Questions and Answers on a Minibinder for a Phage Transcriptional Regulator

A tyrosine sits at the heart of this target site, on a helix rich in arginine and lysine. The target is a phage transcriptional regulator of the RinA family from Clostridia, and the sequence shown may be only one domain of it.

Target sequence: MKAEDFRRVEAWLYSIPRLEIAIKNLQMELEKLDTKAASPPRWMSNLSGAPVTGGNLDSRQARWVEFMDEYPVRRAEIMQDIQDRLRQLQCFRRVMELLREENAQYAQLVRKKYLEKVQPDRVIWENHLFVSKATFYRMRIYVVEAFYECLPGQFPHRNAS

Starting binder, a 66-residue minibinder: SAEELYEELKELRKQASGPQRDFFEVLLEIAEEEMRDGEGEDAEDELEDILEVFLEELEKQKEEDS

In silico complex, binder last:
């Protein structure tokens, strides 16, 4: 693992709590989108030829038709964004479970350093892990390498799209 | 000082060979990070710890070569 990749994987690990929040927000957005699509405006139920008073109703009809034309694409994009973030979380959880099975202190290091963001590192090795400084640096590099092997070089720098 | 320890790490990196070189490069990156973010005695303490790991890994390399 190169030093550049070490930095990338650490940045990705620090981002994990934000992935959970992002998924929740995307799920709420999806629910709002689906609710809007299932709740057509009242003028849709009055298509029996009720008089149109000016261009305002025509403009509303056009906006609704435009929404319904775009709805499947927007929905698929949100679903893809959710799935991409869920895949990252699934990889994170899988590696965490493997690390925990190998040595519970590896999983504790990841939780304290990257999820809870405990600082400085001395607090982690002295108060949570009870290991030497040298052992802590070996553990830090080891856990990052375990995640690197799961995430082949593309994280944490997904394309900014 | 932390700067002197960092320069010592850079010299020790020259003794790293083969597959272990990437590991030593990561340790050096961590040391650079500590020099940027650390102050005085804290940075020096962190680099001393990194130096200890460096020396232990070089000793393992030497044992495997002998």
């Amino acid at each position: 693992m190169k030093a550049e990749d070490f930095r990338r994987v650490e940045a990705w690990l620090y981002s994990i709590p934000r992935l959970e929040i992002a998924i929740k927000n995307l799920q709420m957005e999806l629910e709002k989108l689906d609710t809007k699509a299932a709740s057509p405006p009242r003028w849709m139920s009055n298509l029996s030829g009720a008089p149109v008073t000016g261009g305002n109703l025509d403009s509303r009809q056009a906006r609704w038709v435009e929404f319904m034309d775009e709805y499947p694409v927007r929905r698929a994009e949100i679903m893809q964004d959710i799935q991409d973030r869920l895949r990252q979380l699934q990889c994170f959880r899988r590696v965490m479970e493997l690390l925990r099975e190998e040595n519970a202190q590896y999983a504790q290091l990841v939780r304290k350093k990257y999820l809870e963001k405990v600082q400085p590192d001395r607090v982690i090795w002295e108060n949570h892990l009870f290991v030497s400084k040298a052992t802590f640096y070996r553990m830090r590099i080891y856990v990052v390498e375990a995640f690197y092997e799961c995430l082949p070089g593309q994280f944490p720098h997904r394309n900014a799209s | 000082s932390a700067e002197e320890l960092y320069e010592e790490l850079k010299e020790l990196r020259k003794q790293a060979s083969g597959p272990q070189r990437d590991f030593f490069e990561v340790l050096l990156e961590i040391a650079e990070e500590e020099m940027r973010d650390g102050e005085g005695e804290d940075a020096e303490d962190e680099l001393e710890d990194i130096l200890e790991v460096f020396l232990e890994e070089l000793e393992k390399q030497k044992e495997e070569d002998s």

The tyrosine is the target's Y137. Around it lie K133, A134, R138, R140 and I141, with F6, R7 and E10 on another helical stretch, and M1, K2 and P120 in loops. The starting binder meets this surface with two helices. From helix 2, F23, V26 and L27 pack on the target's I141, I30 packs on F6, Y137 and R140, and E29 pairs with R7. From helix 3, I50 and V53 pack on Y137, while D49 pairs with K133 and E57 with R138.

The structures are computed, not measured, and so are the changes in binding, which reflect how a structure prediction model rates each variant's interface. Whether any of these designs really binds is unknown. Each candidate below is compared with the baseline, the best design so far.

1. What happens when the small V26 of helix 2 becomes a large aromatic, V26W? The candidate is predicted to bind more weakly, and the baseline stays. V26 packs on the target's F6 and I141. The model finds no trustworthy placement for the variant, so W26 has no contacts to read. Tryptophan is far bulkier than valine, and may simply be too big for this spot.

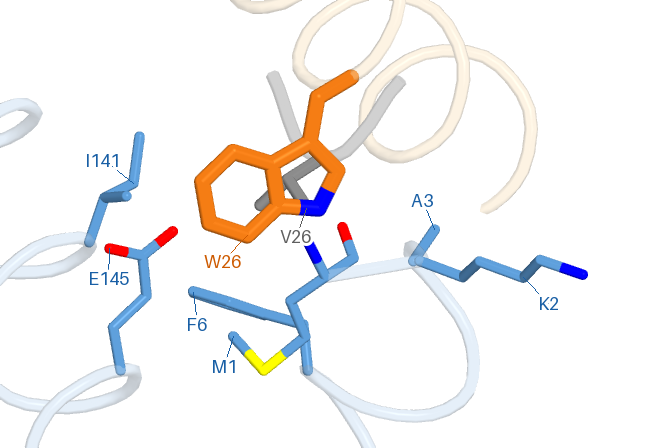
Close-up of V26W, with the old side chain in gray, the new one in orange and target residues M1, K2, A3, F6, I141 and E145 in blue. Here and below, any dashes link polar atoms that lie close in one sampled model; the description keeps to bonds found in a majority of the models.

2. Can the binder take a polar residue in helix 2 and an oily one in helix 3, with L27Q + E46M? Predicted binding is reduced, and the baseline is kept. Beforehand, L27 packs on the target's I141 and E46 hydrogen-bonds to Y137. The variant's pose is again too uncertain to show what replaces them. Glutamine is a poorer partner than leucine for an oily isoleucine, and methionine cannot offer the charge of glutamate, so either mutation could contribute; the pair cannot be separated.

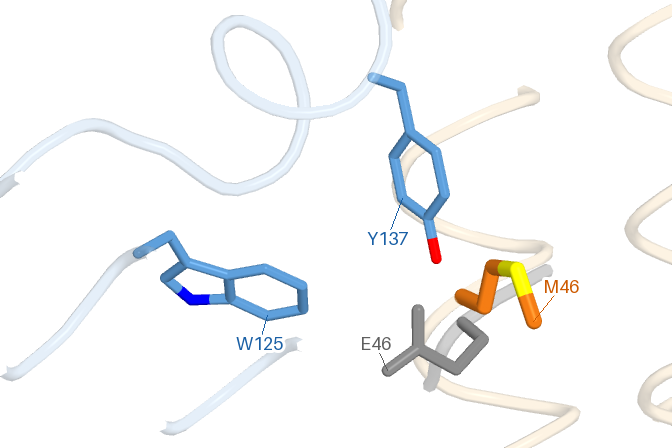
Close-up of E46M, with the variant laid onto the earlier design's pose, near target residues W125 and Y137.

3. Does it matter if an acid in helix 3 is shortened by one carbon, as in E52D? It does: computed binding goes up, and E52D joins the baseline. E52 has no steady contact with the target, whereas D52 packs on K133 and forms a salt bridge with it. The charge is the same in both, so the likely benefit is that the shorter side chain is better placed to meet the lysine.

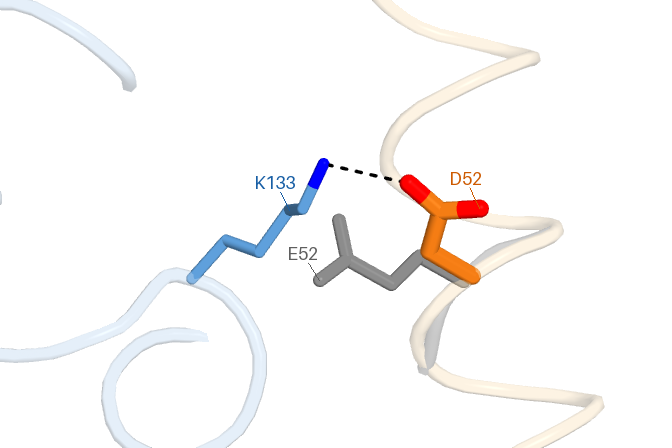
Close-up of E52D, with the old binder laid onto the new pose, near target residue K133.

4. What if an acid at the start of helix 2 is lengthened while one in helix 3 loses its charge, D22E + D45M? The candidate is predicted to bind more tightly, and both mutations are carried forward. D22 only grazes the target's M1, while E22 hydrogen-bonds to the backbone of M1. D45 has no steady contact, and M45 just brushes R122. The new hydrogen bond may help, but the two mutations come together and neither can be given the credit.

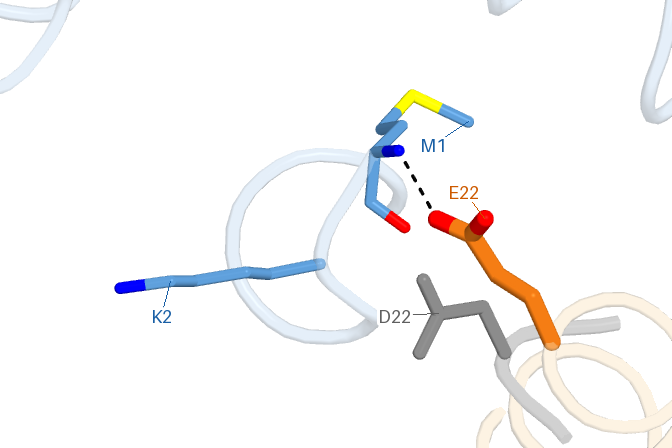
Close-up of D22E, near target residues M1 and K2.

5. How does helix 2 fare without its phenylalanine and one of its acids, in F23G + E33L? Predicted affinity is much lower, and the baseline is unchanged. F23 packs on the target's R138 and I141; E33 packs on R7 but also sits near E10, a like charge. No reliable pose emerges for the variant. Glycine has no side chain with which to replace the ring, which probably costs packing, though the share due to E33L is unknown.

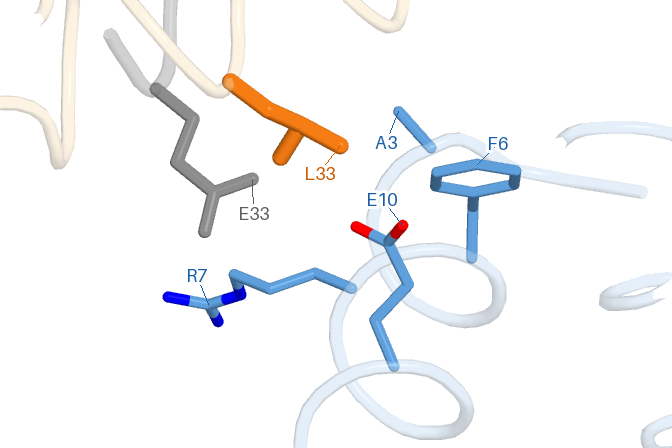
Close-up of E33L, near target residues A3, F6, R7 and E10.

6. Can E56 of helix 3 give up its charge but keep its size, as in E56Q? Computed binding goes down, so glutamate stays in the baseline. The contacts do not explain this: E56 lightly touches the target's A134, and Q56 lightly touches both A134 and R138. A slightly wider contact does not come with a better prediction here.

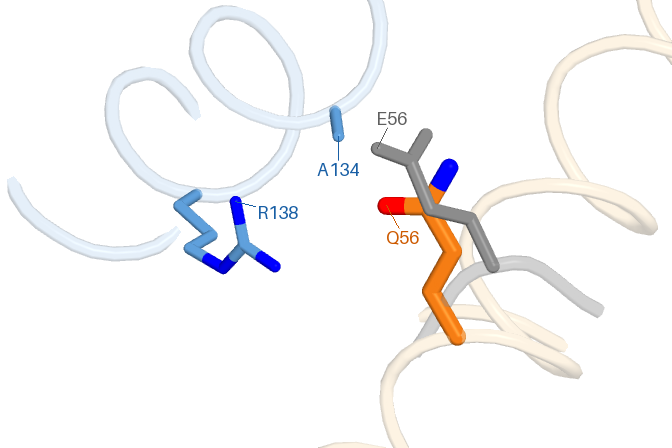
Close-up of E56Q, near target residues A134 and R138.

7. Position 26 again: what does one extra carbon do, in V26L? The candidate is predicted to bind more tightly, and L26 enters the baseline. Leucine packs on the same two target residues as valine, F6 and I141. Elsewhere, the binder's E33 now forms a salt bridge with R140. A modestly larger oily side chain probably fills this greasy spot better, where tryptophan may be too much.

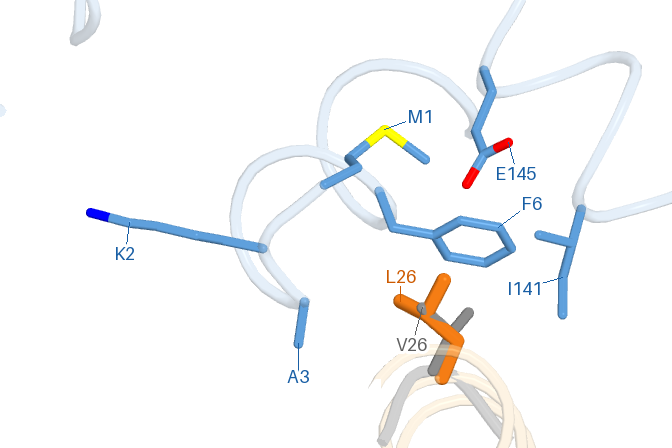
Close-up of V26L, near target residues M1, K2, A3, F6, I141 and E145.

8. What follows from adding a hydroxyl to the ring at position 23 and swapping another phenylalanine for methionine, F23Y + F54M? Predicted binding is improved, and both changes are kept. Y23 packs on the target's R138 and I141 just as F23 does, and position 54 has no steady contact before or after. E22 even loses its hydrogen bond to M1, along with a nearby like charge, E145. The contacts do not account for the gain, and the pair leaves it unassigned.

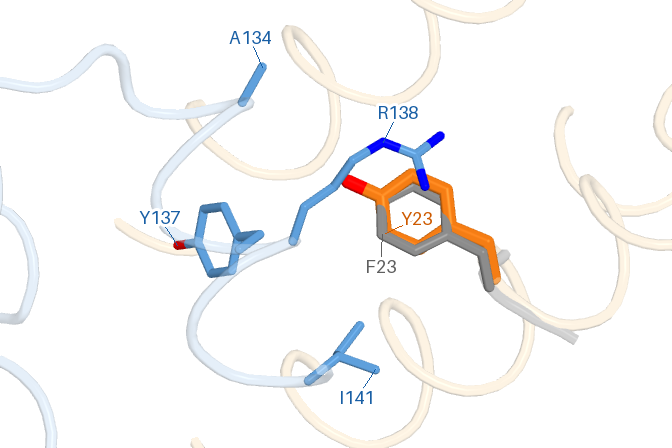
Close-up of F23Y, near target residues A134, Y137, R138 and I141.

9. Are two neighboring acids in helix 3 open to change, as in E56D + E57Q? Predicted affinity is much lower, and the baseline holds. E57 forms a salt bridge with the target's R138, while Q57 merely brushes it. D56 loses the light touch on A134 that E56 has. Neutral glutamine cannot form a salt bridge with arginine, a plausible part of the loss, although E56D may also weigh in.

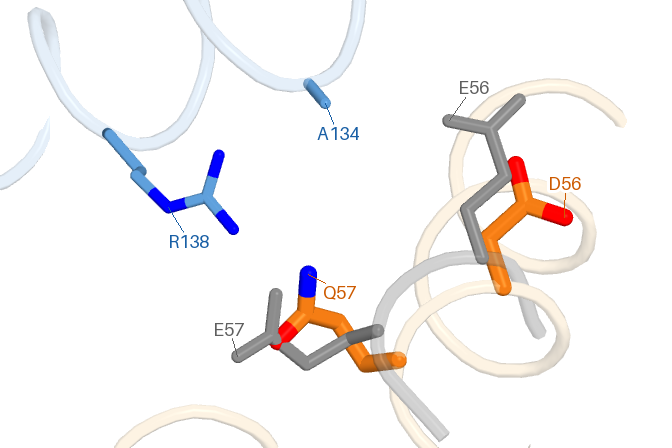
Close-up of E56D and E57Q, near target residues A134 and R138.

10. If a central isoleucine shrinks while a tryptophan appears in helix 3, I30A + D42W, which way does binding go? Neither: it is predicted to be about the same, and the baseline is retained. I30 packs on the target's F6, Y137 and R140; A30 only skims F6 and R140. Meanwhile W42 packs on P120, as E46 now does, and E29 gains packing on F6. The new contacts may offset what the smaller alanine gives up.

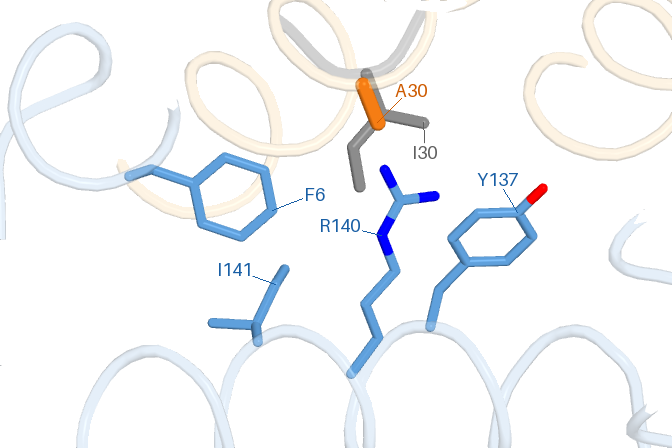
Close-up of I30A, near target residues F6, Y137, R140 and I141.

11. With the acidic D121 of the target close to E46, does a reversed charge do better, in E46R + E56I? The candidate is predicted to bind much more weakly, and the baseline remains. R46 makes only slight contact with P120 and forms no salt bridge with D121. I56 packs on A134, more firmly than E56 does. So the contacts do not explain so large a fall, and the two mutations cannot be told apart.

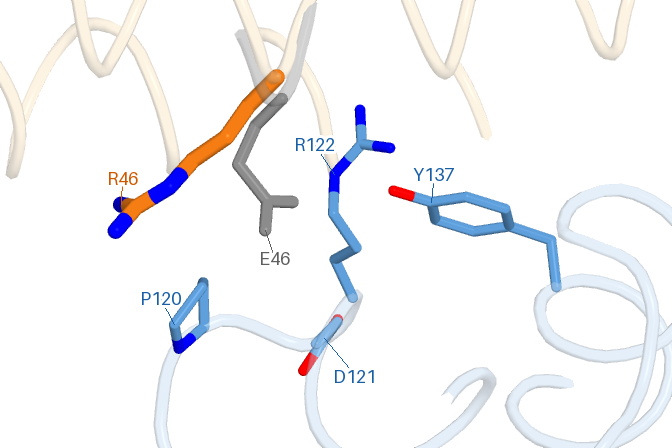
Close-up of E46R, near target residues P120, D121, R122 and Y137.

12. What do a flexible methionine and a histidine do in helix 2, in L27M + E33H? Computed binding goes down, and neither is adopted. M27 packs on the target's Y137, as L27 does in this baseline. E33, however, has a salt bridge with R140, and H33 has no steady contact; E29 also stops packing on R7. Losing the acid opposite an arginine is the likelier cause, but L27M is not tested alone.

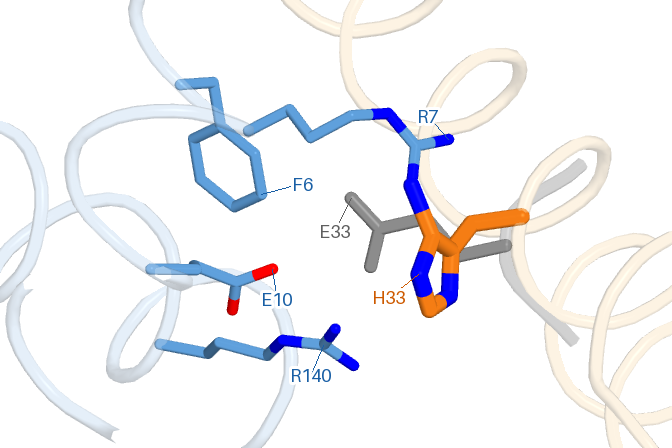
Close-up of E33H, near target residues F6, R7, E10 and R140.

13. Does E25D, another shortened acid, repeat the effect seen at position 52? No: predicted binding is essentially unchanged, and the baseline keeps E25. Neither glutamate nor aspartate has a steady target contact here, and the charge is the same, so there is little for the mutation to alter.

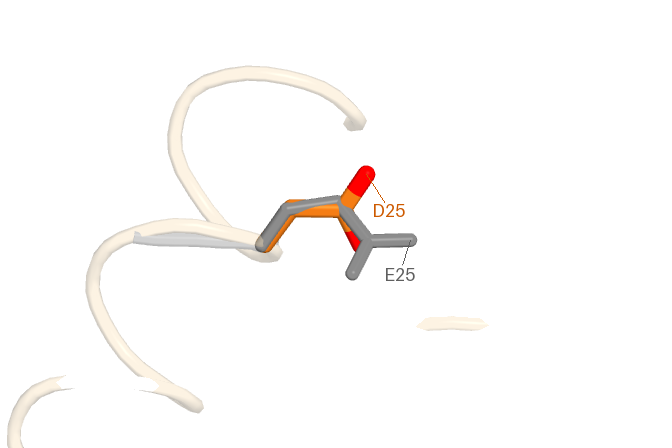
Close-up of E25D, where no target residue is close enough to be drawn.

14. Could a tyrosine at position 26 add polar contacts to the oily ones, in L26Y + E46R? The candidate gains contacts yet is predicted to bind more weakly, and the baseline stands. Y26 packs on the target's M1, F6 and I141 and hydrogen-bonds to E145 and to the backbone of M1. The binder's E32 also gains a salt bridge with R7. R46 only brushes P120 and Y137. The added contacts do not explain the loss, and either mutation could be behind it.

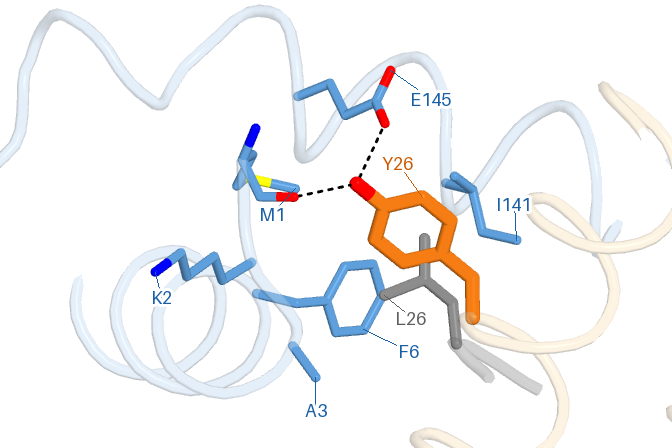
Close-up of L26Y, near target residues M1, K2, A3, F6, I141 and E145.

15. What if two lightly used side chains of helix 3 are trimmed, M45A + E56G? Predicted affinity stays about level, so the baseline is not replaced. A45 grazes the target's R122 much as M45 does, and G56 gives up the faint touch on A134. Such slight contacts probably carry little weight, though opposing effects could also cancel.

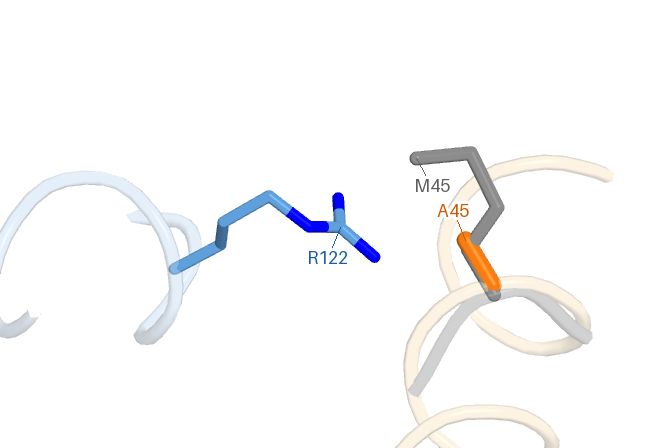
Close-up of M45A, near target residue R122.

16. How much room is there to shorten E29 and V53 together, E29D + V53A? Very little, it seems: predicted binding is greatly reduced, and the baseline stays. D29 keeps the salt bridge with the target's R7 but no longer packs on it. A53 still packs on A134 and Y137 but loses K133. Elsewhere, I30 loses Y137 and E33 loses its salt bridge with R140, while D52 and E56 gain some packing. Smaller side chains probably leave the interface less well filled, but the blame cannot be divided.

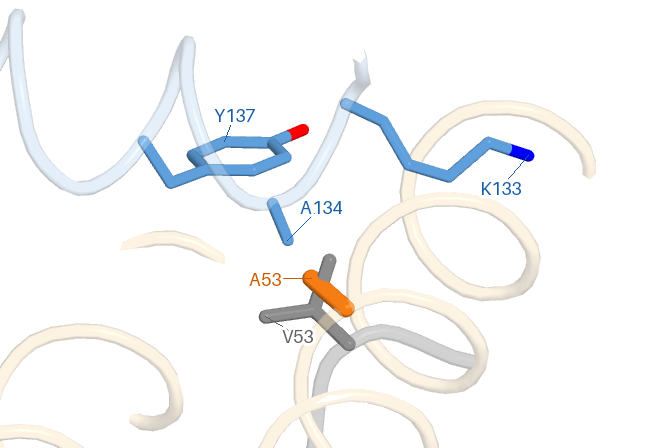
Close-up of V53A, near target residues K133, A134 and Y137.

Which design comes out best? It is the baseline after F23Y + F54M, which also carries E52D, D22E, D45M and V26L. Its predicted affinity is much higher than that of the starting binder.

Final binder: SAEELYEELKELRKQASGPQREYFELLLEIAEEEMRDGEGEDAEMELEDILDVMLEELEKQKEEDS

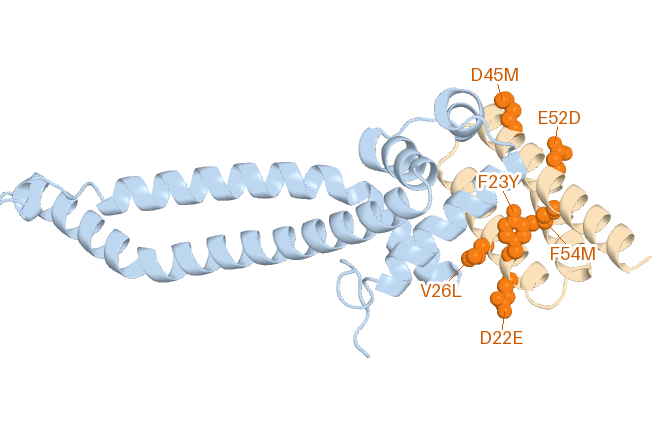
The whole final complex, with the target in pale blue, the binder in pale orange and the side chains that differ from the start as orange spheres.

What does this target want from a binder? The predictions favor an oily strip flanked by acids. At position 26, facing F6 and I141, leucine does better than valine, and tryptophan does worse; tyrosine also falls short, but only alongside E46R. An aromatic at 23 suits R138 and I141, though its evidence comes from paired mutations. Leucine at 27 and valine at 53 are best kept, with the same caution. I30 packs widely, yet its swap to alanine, paired with D42W, costs nothing overall.

The target's basic residues call for acids: D52 for K133, the clearest case, then D49 for K133 and R122, E57 for R138, E33 for R140 and E29 for R7. Length matters as well as charge, since aspartate helps at 52 and changes nothing at 25. E46 is best left alone despite its nearness to D121, because every candidate that changes it is predicted to be weaker, always with a second mutation present. E56 is less clear: glutamine alone lowers predicted binding, but glycine paired with M45A does not.

What should be avoided? The predictions warn against oversized side chains at 26, against neutralizing acids that face arginine or lysine, and against counting contacts as proof of a better design.